How do you hold a surface where charged and greasy side chains sit side by side? Our target, a ribbon-helix-helix domain-containing protein from Alphaproteobacteria, offers arginines on a strand, acids on a helix, and valines and alanines among them.

Here is the target: MGVAELIKRSVTLRGHRTSVALEAAFWAALDEWAVRRGVPVAQLILDADLKRGSQGLASTLRVELLAAARRGELSPHKP

And here is our starting binder, a nanobody: QVQLVESGGGSVQAGGSLRLSCAASGKLPSDTMMGWFRQAPGKEREGVAALYVSSGVAYYADSVKGRFTVSLDNAKNTVYLQMNSLKPEDTALYYCAAGEDYYGFIGRVDGYAYWGQGTQVTVSA

Structure prediction before any mutation:
Amino acid sequence: MGVAELIKRSVTLRGHRTSVALEAAFWAALDEWAVRRGVPVAQLILDADLKRGSQGLASTLRVELLAAARRGELSPHKP
Amino acid sequence: QVQLVESGGGSVQAGGSLRLSCAASGKLPSDTMMGWFRQAPGKEREGVAALYVSSGVAYYADSVKGRFTVSLDNAKNTVYLQMNSLKPEDTALYYCAAGEDYYGFIGRVDGYAYWGQGTQVTVSA
Repeated sequence: MGVAELIKRSVTLRGHRTSVALEAAFWAALDEWAVRRGVPVAQLILDADLKRGSQGLASTLRVELLAAARRGELSPHKP
Repeated sequence: QVQLVESGGGSVQAGGSLRLSCAASGKLPSDTMMGWFRQAPGKEREGVAALYVSSGVAYYADSVKGRFTVSLDNAKNTVYLQMNSLKPEDTALYYCAAGEDYYGFIGRVDGYAYWGQGTQVTVSA
């Protein structure tokens, strides 16, 4: 399999449209994290946007998702 | 505009199974969530099971976990609810819903803008 394709989703953050591009695996992880935490996906994206400083939003989300996985907050990869 | 058409409701004895279908028409964005809600007489409409269309990741209400399965057929643009081990408490009008807005939690009514007309499920003791 070659380089994973980026998938764009649009979200409005504090009144501004923002487009976020992540690989399918990261979108699935983000969706799962939202379900587990009982919050909207947009809330998780907003939280990352507010803490990222000069770092890119997609990069911040990937780092946050990796940390969540290491804390056991995401399911192991299984069917 | 998204239109939703439910089917598969009916009457069944406790312990039985039913499969609901919801065909969606129109253009569905990749950020769509779709799912099933139900309303019993005298009660508020509640989330049953839903999924994010792009990832297939699913939500289930605690009352149905292990008994119900939500799934998506991307080729047919159709969401299913497989309901096993049905109980009289599952009796309700079941609605298919779709949301384009990540601002609502997937299990709550307020995240959904498009609704079907509902299909009745009746489970007799």

Numbering runs sequentially along each chain, without an antibody scheme. Every structure and effect I describe is computed, not measured.

At the outset, the binder's CDR1 loop meets target Arg9, CDR2 lies along the helix from target Ala28 to Val35, and CDR3 reaches Arg9 and the stretch from Gly38 to Ala42. Each candidate is made from, and compared with, the best design so far, which I call the parent.

We begin with Val57Gly in CDR2, where valine rests against target Ala28, Asp31 and Glu32. Grafting this onto the parent greatly loosens its predicted grip. No reliable binding arrangement emerges, probably because glycine leaves that patch of helix uncovered.

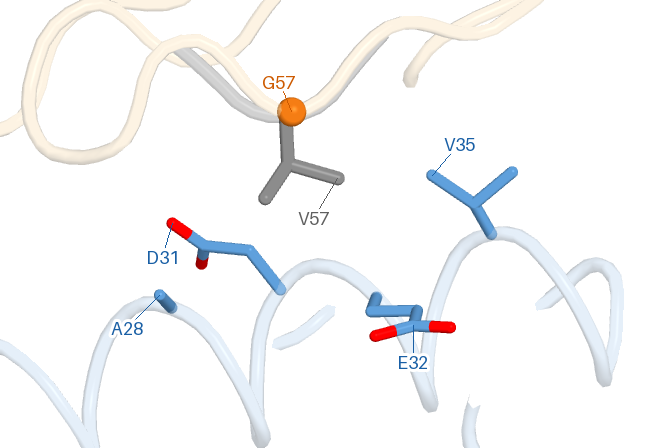
Val57Gly, overlaid on the parent's pose, with the old side chain gray, the new residue orange, and target Ala28, Asp31, Glu32 and Val35 blue. The close-ups each come from a single predicted structure, whose polar contacts are dashed; the discussion ignores those that don't recur across predictions.

Next comes Asp31Asn + Tyr52Phe + Ala58Thr. The binder's Asp31, in CDR1, leans on target Arg9; in CDR2, Tyr52 meets the target's own Asp31 and Val41, and Ala58 grazes Val35. Once these are introduced, the modelled interaction strengthens, and this becomes the parent. Asn31 hydrogen-bonds to the target's Ser10 backbone, Phe52 and Thr58 keep the old contacts, and binder Phe105 gains target Val35. The new bond may help, but I cannot divide the credit.

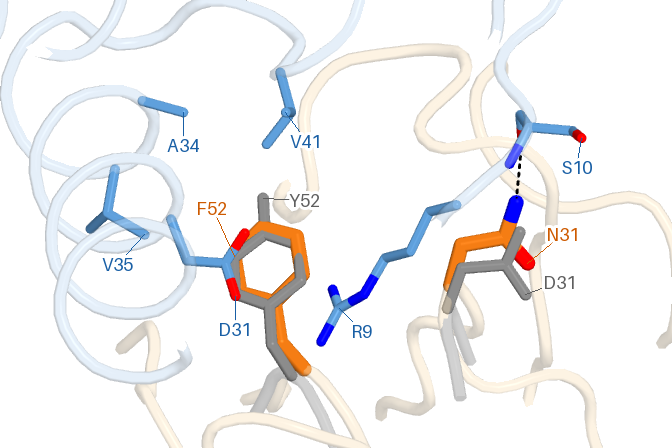
Tyr52Phe + Asp31Asn, with target Arg9, Ser10, Asp31 and Val41.

In CDR3, consider Phe105Pro + Ile106Ser. Phe105 covers target Val35, Gly38 and Val39, while Ile106 brushes Val35. The way I see it, this is a large loss for predicted binding. The binder cannot be placed with confidence; lost nonpolar surface or proline's constrained backbone could be responsible.

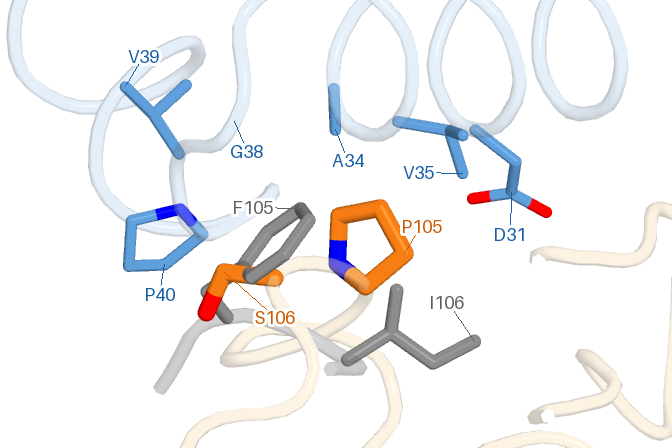
Phe105Pro + Ile106Ser, overlaid on the parent's pose near target Val35, Gly38 and Val39.

Asp101Lys reverses a CDR3 charge lightly touching target Ser10, Val11, Thr12, Arg17 and Ala42. Grafted onto the parent, it leaves the computed grip far looser. There is no dependable pose, though I suspect repulsion from the target's nearby arginines.

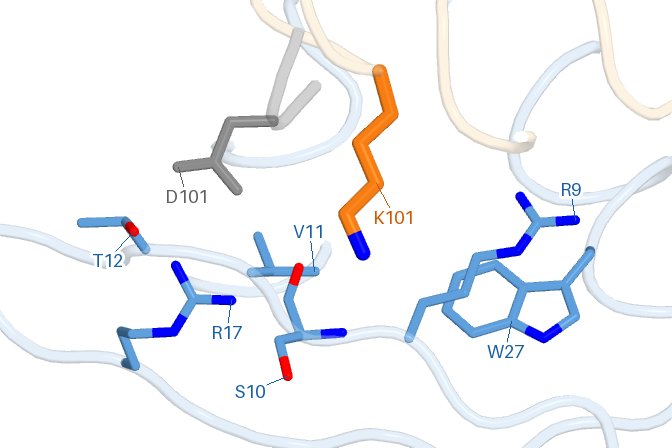
Asp101Lys, overlaid on the parent's pose near target Arg9, Thr12 and Arg17.

Ser30Glu + Val57Ala + Phe105Ile spans all three loops. Ser30 skims target Arg9, Val57 sits on the helix, and Phe105 covers Val35, Gly38 and Val39. With these in place, the predicted interaction weakens sharply. No trustworthy complex results; trimming Val57 is a plausible cause, given the glycine result.

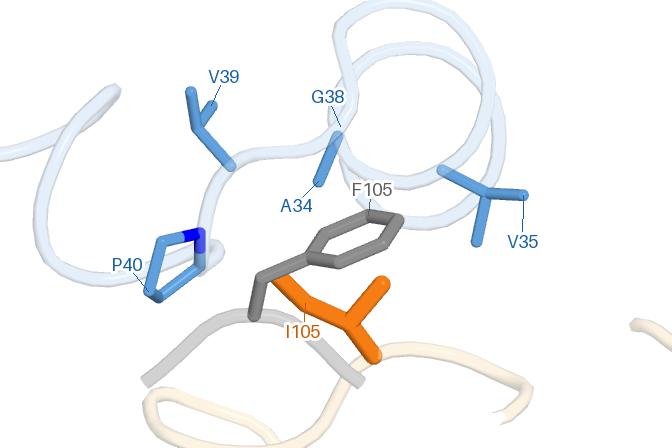
Phe105Ile, with target Val35, Gly38, Val39 and Pro40.

Now take Pro29Ser + Tyr103Asn. Pro29, in CDR1, has no lasting target contact, and Tyr103, in CDR3, just reaches target Pro40. I read this as a gain for predicted binding, and both changes carry forward. Ser29 still lacks a steady partner, while Asn103 lightly touches target Thr12, Pro40 and Ala42. Such faint contacts do not explain the gain.

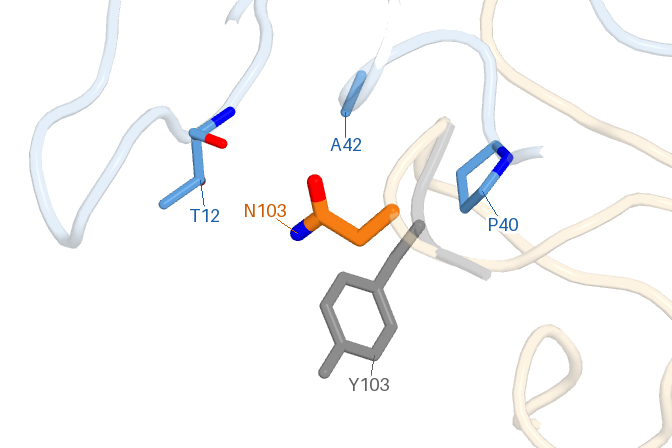
Tyr103Asn, with target Thr12, Pro40 and Ala42.

Asp101Tyr replaces an aspartate that, in this parent, forms a salt bridge with target Arg17. Grafting it in loosens the modelled grip. Tyrosine settles against target Arg9 and Val41, but the bridge goes, as does binder Tyr102's backbone hydrogen bond with target Ala42. The new packing apparently cannot repay those losses.

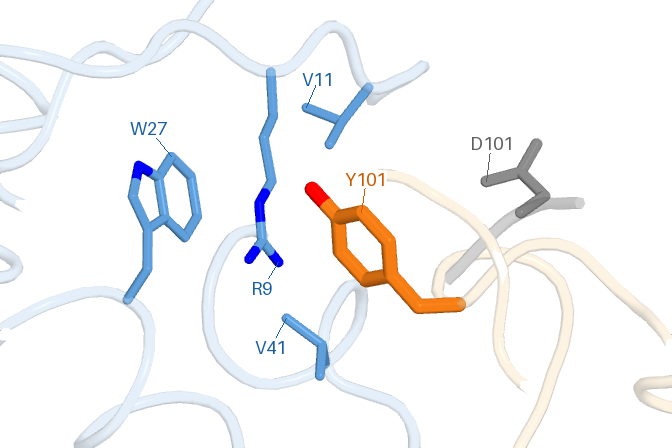
Asp101Tyr, with the parent overlaid on the new pose, near target Arg9, Val11 and Val41.

Phe52Trp enlarges the CDR2 ring lying against target Asp31 and Val41. Once it is introduced, the computed interaction weakens greatly. Tryptophan touches the same residues, so the contacts offer no explanation; perhaps its bulk fits poorly.

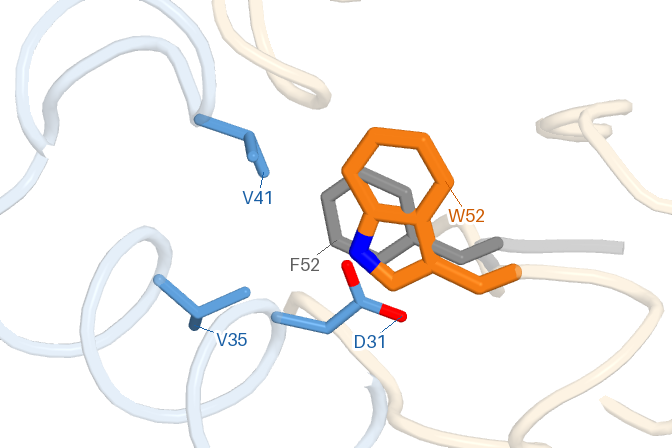
Phe52Trp, with target Asp31, Val35 and Val41.

Tyr102Leu alters a CDR3 residue that hydrogen-bonds to target Arg9, presses against Arg9, Val11 and Val41, and pairs backbones with Ala42. To my eye, this is a gain for predicted binding, and we have a new parent. Leucine keeps the backbone bond and the packing against Arg9 and Val11, giving up the rest. A compact aliphatic group may simply fit the strand better.

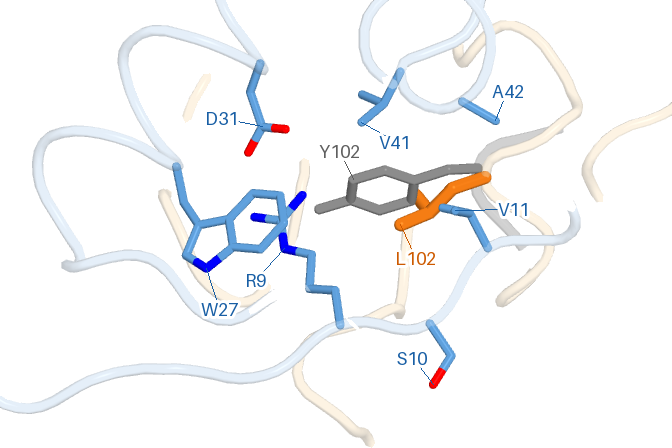
Tyr102Leu, with target Arg9, Val11, Val41 and Ala42.

Val57Glu + Phe105Ala changes the valine beside target Asp31 and Glu32, and the ring now covering target Gly38, Val39 and Pro40. Grafting on this pair loosens the predicted grip severely. No convincing pose remains. An acid facing acids and a stripped hydrophobic contact could each contribute.

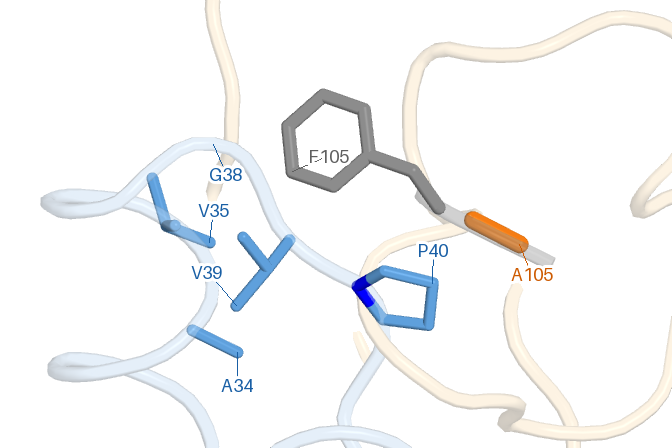
Phe105Ala, overlaid on the parent's pose near target Gly38, Val39 and Pro40.

Consider Ser54Lys + Ser55Ala + Gly104Thr. In CDR2, Ser54 grazes target Ile7 and Arg9, and Ser55 touches Ala28 and hydrogen-bonds to target Asp31; in CDR3, Gly104 brushes Pro40. With all three introduced, the modelled interaction is far weaker. The placement is uncertain, but I suspect the missing hydroxyl at 55, or lysine approaching arginine.

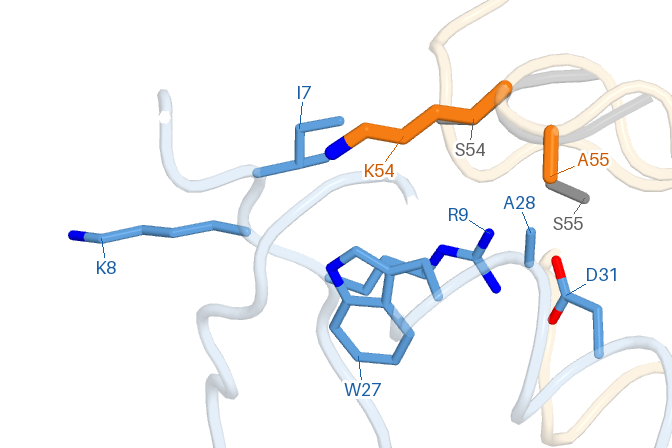
Ser55Ala + Ser54Lys, overlaid on the parent's pose near target Ile7, Arg9, Ala28 and Asp31.

Phe52Met swaps the ring against target Asp31 and Val41 for a flexible chain. As I see it, predicted binding takes a large loss. Methionine keeps only Asp31, and binder Asn31 stops leaning on target Arg9, although Leu102 gains a backbone bond with target Val41. Together with tryptophan, this suggests a site particular about shape.

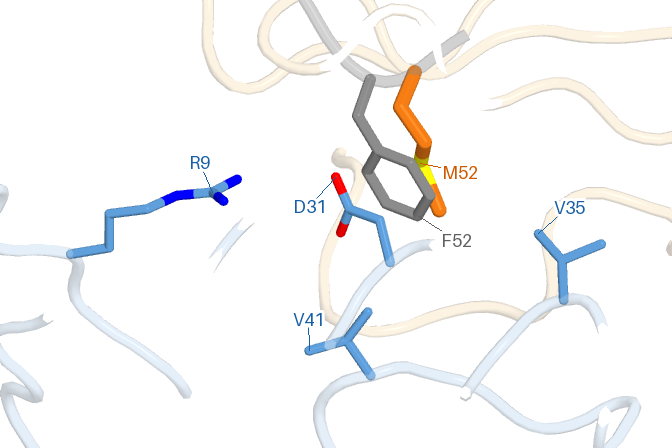
Phe52Met, with target Arg9, Asp31, Val35 and Val41.

Gly104Glu adds an acid where CDR3 skims target Pro40. Grafting it on leaves the predicted grip about the same, so the parent stays. Glutamate also only skims Pro40, and binder Ser54 gains a hydrogen bond to target Arg9. Presumably the side chain has room.

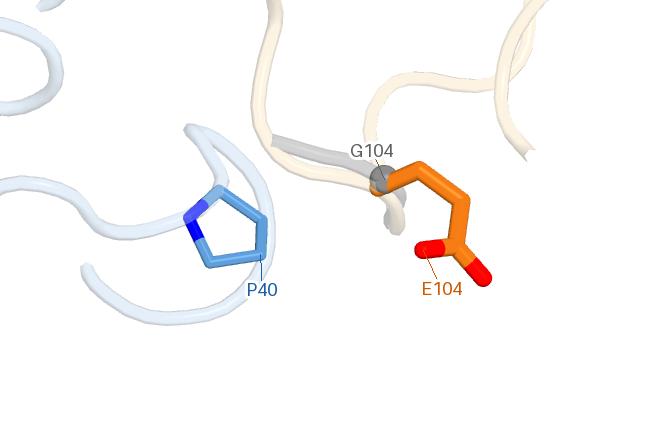
Gly104Glu, with target Pro40.

Ser55Thr + Phe105Tyr modifies the serine at target Ala28 and Asp31, and the ring over the target's Gly38 to Pro40 loop. Once they are introduced, the computed interaction persists essentially unaltered, and we keep the parent. The old contacts survive, Thr55 adds target Trp27, and Ser54 bonds to target Arg9. Preserving the hydroxyl and the ring probably suffices.

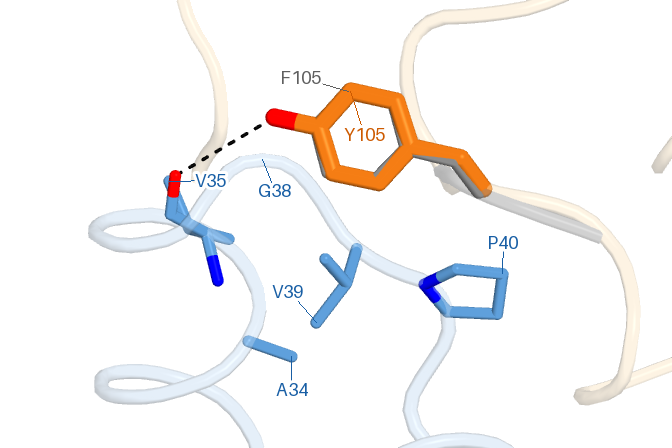
Phe105Tyr, with target Gly38, Val39 and Pro40.

Val57Asn puts a similarly sized polar group where valine meets target Ala28, Asp31 and Glu32. I count this as a large loss for predicted binding. Again no reliable pose appears, suggesting that this position needs nonpolar character as well as bulk.

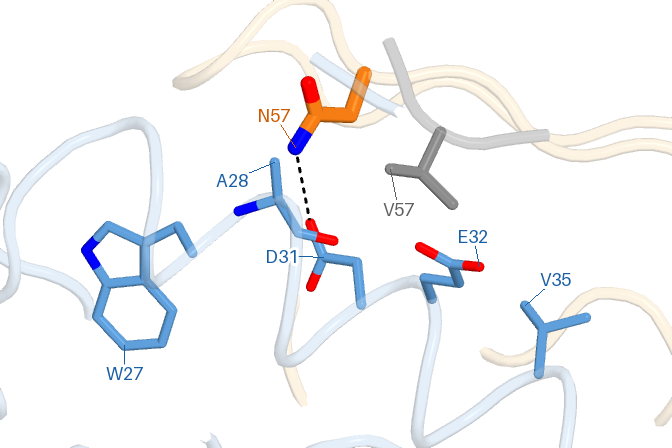
Val57Asn, with target Ala28, Asp31 and Glu32.

Phe105Leu removes the aromatic ring over target Gly38, Val39 and Pro40. Grafted onto the parent, it leaves the modelled grip roughly unchanged and is not carried forward. Leucine covers the same residues, while Ser54 bonds to target Arg9 and Leu102 to the target's Val41 backbone. Aromaticity seems dispensable here.

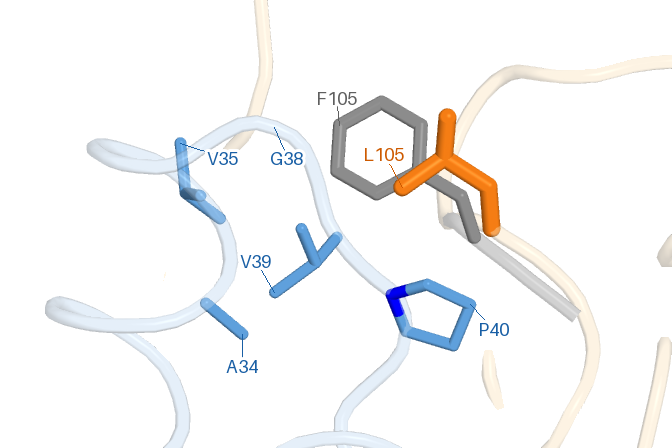
Phe105Leu, with target Gly38, Val39 and Pro40.

Ser54Gly + Ser55Asn replaces the serine brushing target Ile7 and Arg9, and its neighbour bonded to target Asp31. Once both are introduced, the predicted interaction weakens drastically. Without a credible pose, I can only suggest a floppier loop, or an amide unable to mimic the hydroxyl.

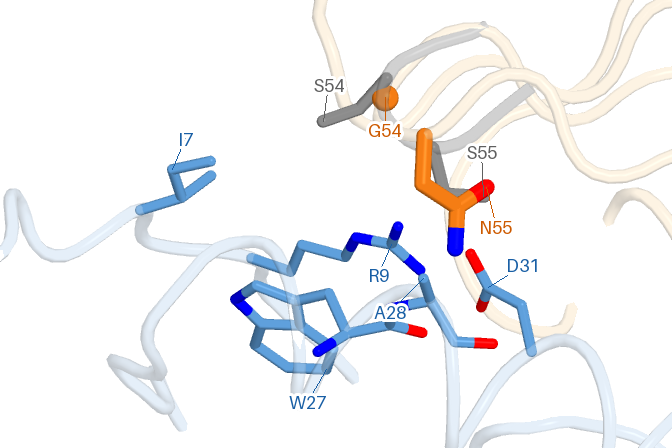
Ser55Asn + Ser54Gly, overlaid on the parent's pose near target Ile7, Arg9, Ala28 and Asp31.

The best design therefore carries Pro29Ser + Asp31Asn + Tyr52Phe + Ala58Thr + Tyr102Leu + Tyr103Asn. It is predicted to bind far better than the start, with a confidently modelled interface.

Here is its sequence: QVQLVESGGGSVQAGGSLRLSCAASGKLSSNTMMGWFRQAPGKEREGVAALFVSSGVTYYADSVKGRFTVSLDNAKNTVYLQMNSLKPEDTALYYCAAGEDLNGFIGRVDGYAYWGQGTQVTVSA

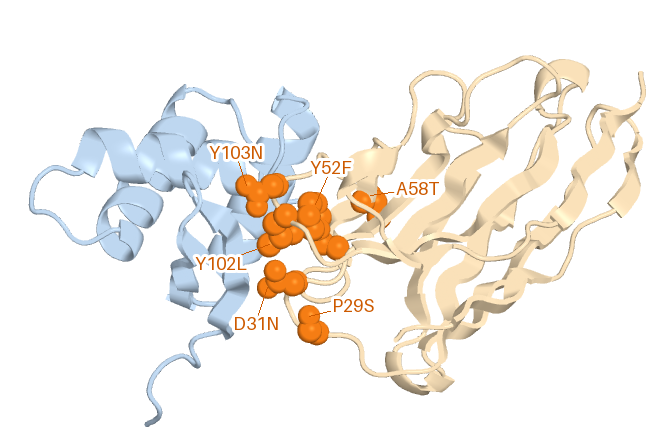
The whole final complex, target pale blue and binder pale orange, with side chains that differ from the start as orange spheres.

So what does this target want? Along its helices, the predictions favor closely fitted nonpolar groups: binder Val57 against target Ala28, Asp31 and Glu32, Phe52 against Asp31 and Val41, and Tyr59 on Val35. Beside them, they favor a small hydroxyl residue at binder position 55, bonded to target Asp31.

Along the target's strand, they favor leucine over tyrosine at binder position 102, with Ser30, Asn31 and Asn103 hydrogen-bonding to the target backbone at Lys8, Ser10 and Thr12. Over the target's Gly38 to Pro40 loop, binder position 105 accepts phenylalanine, tyrosine or leucine.

The predictions argue against shrinking Val57 or making it polar, against tryptophan or methionine at 52, and against trading Asp101 for lysine or tyrosine. Losing the hydroxyl at 55, or putting proline, alanine or isoleucine at 105, also looks risky, although those changes appear only alongside others.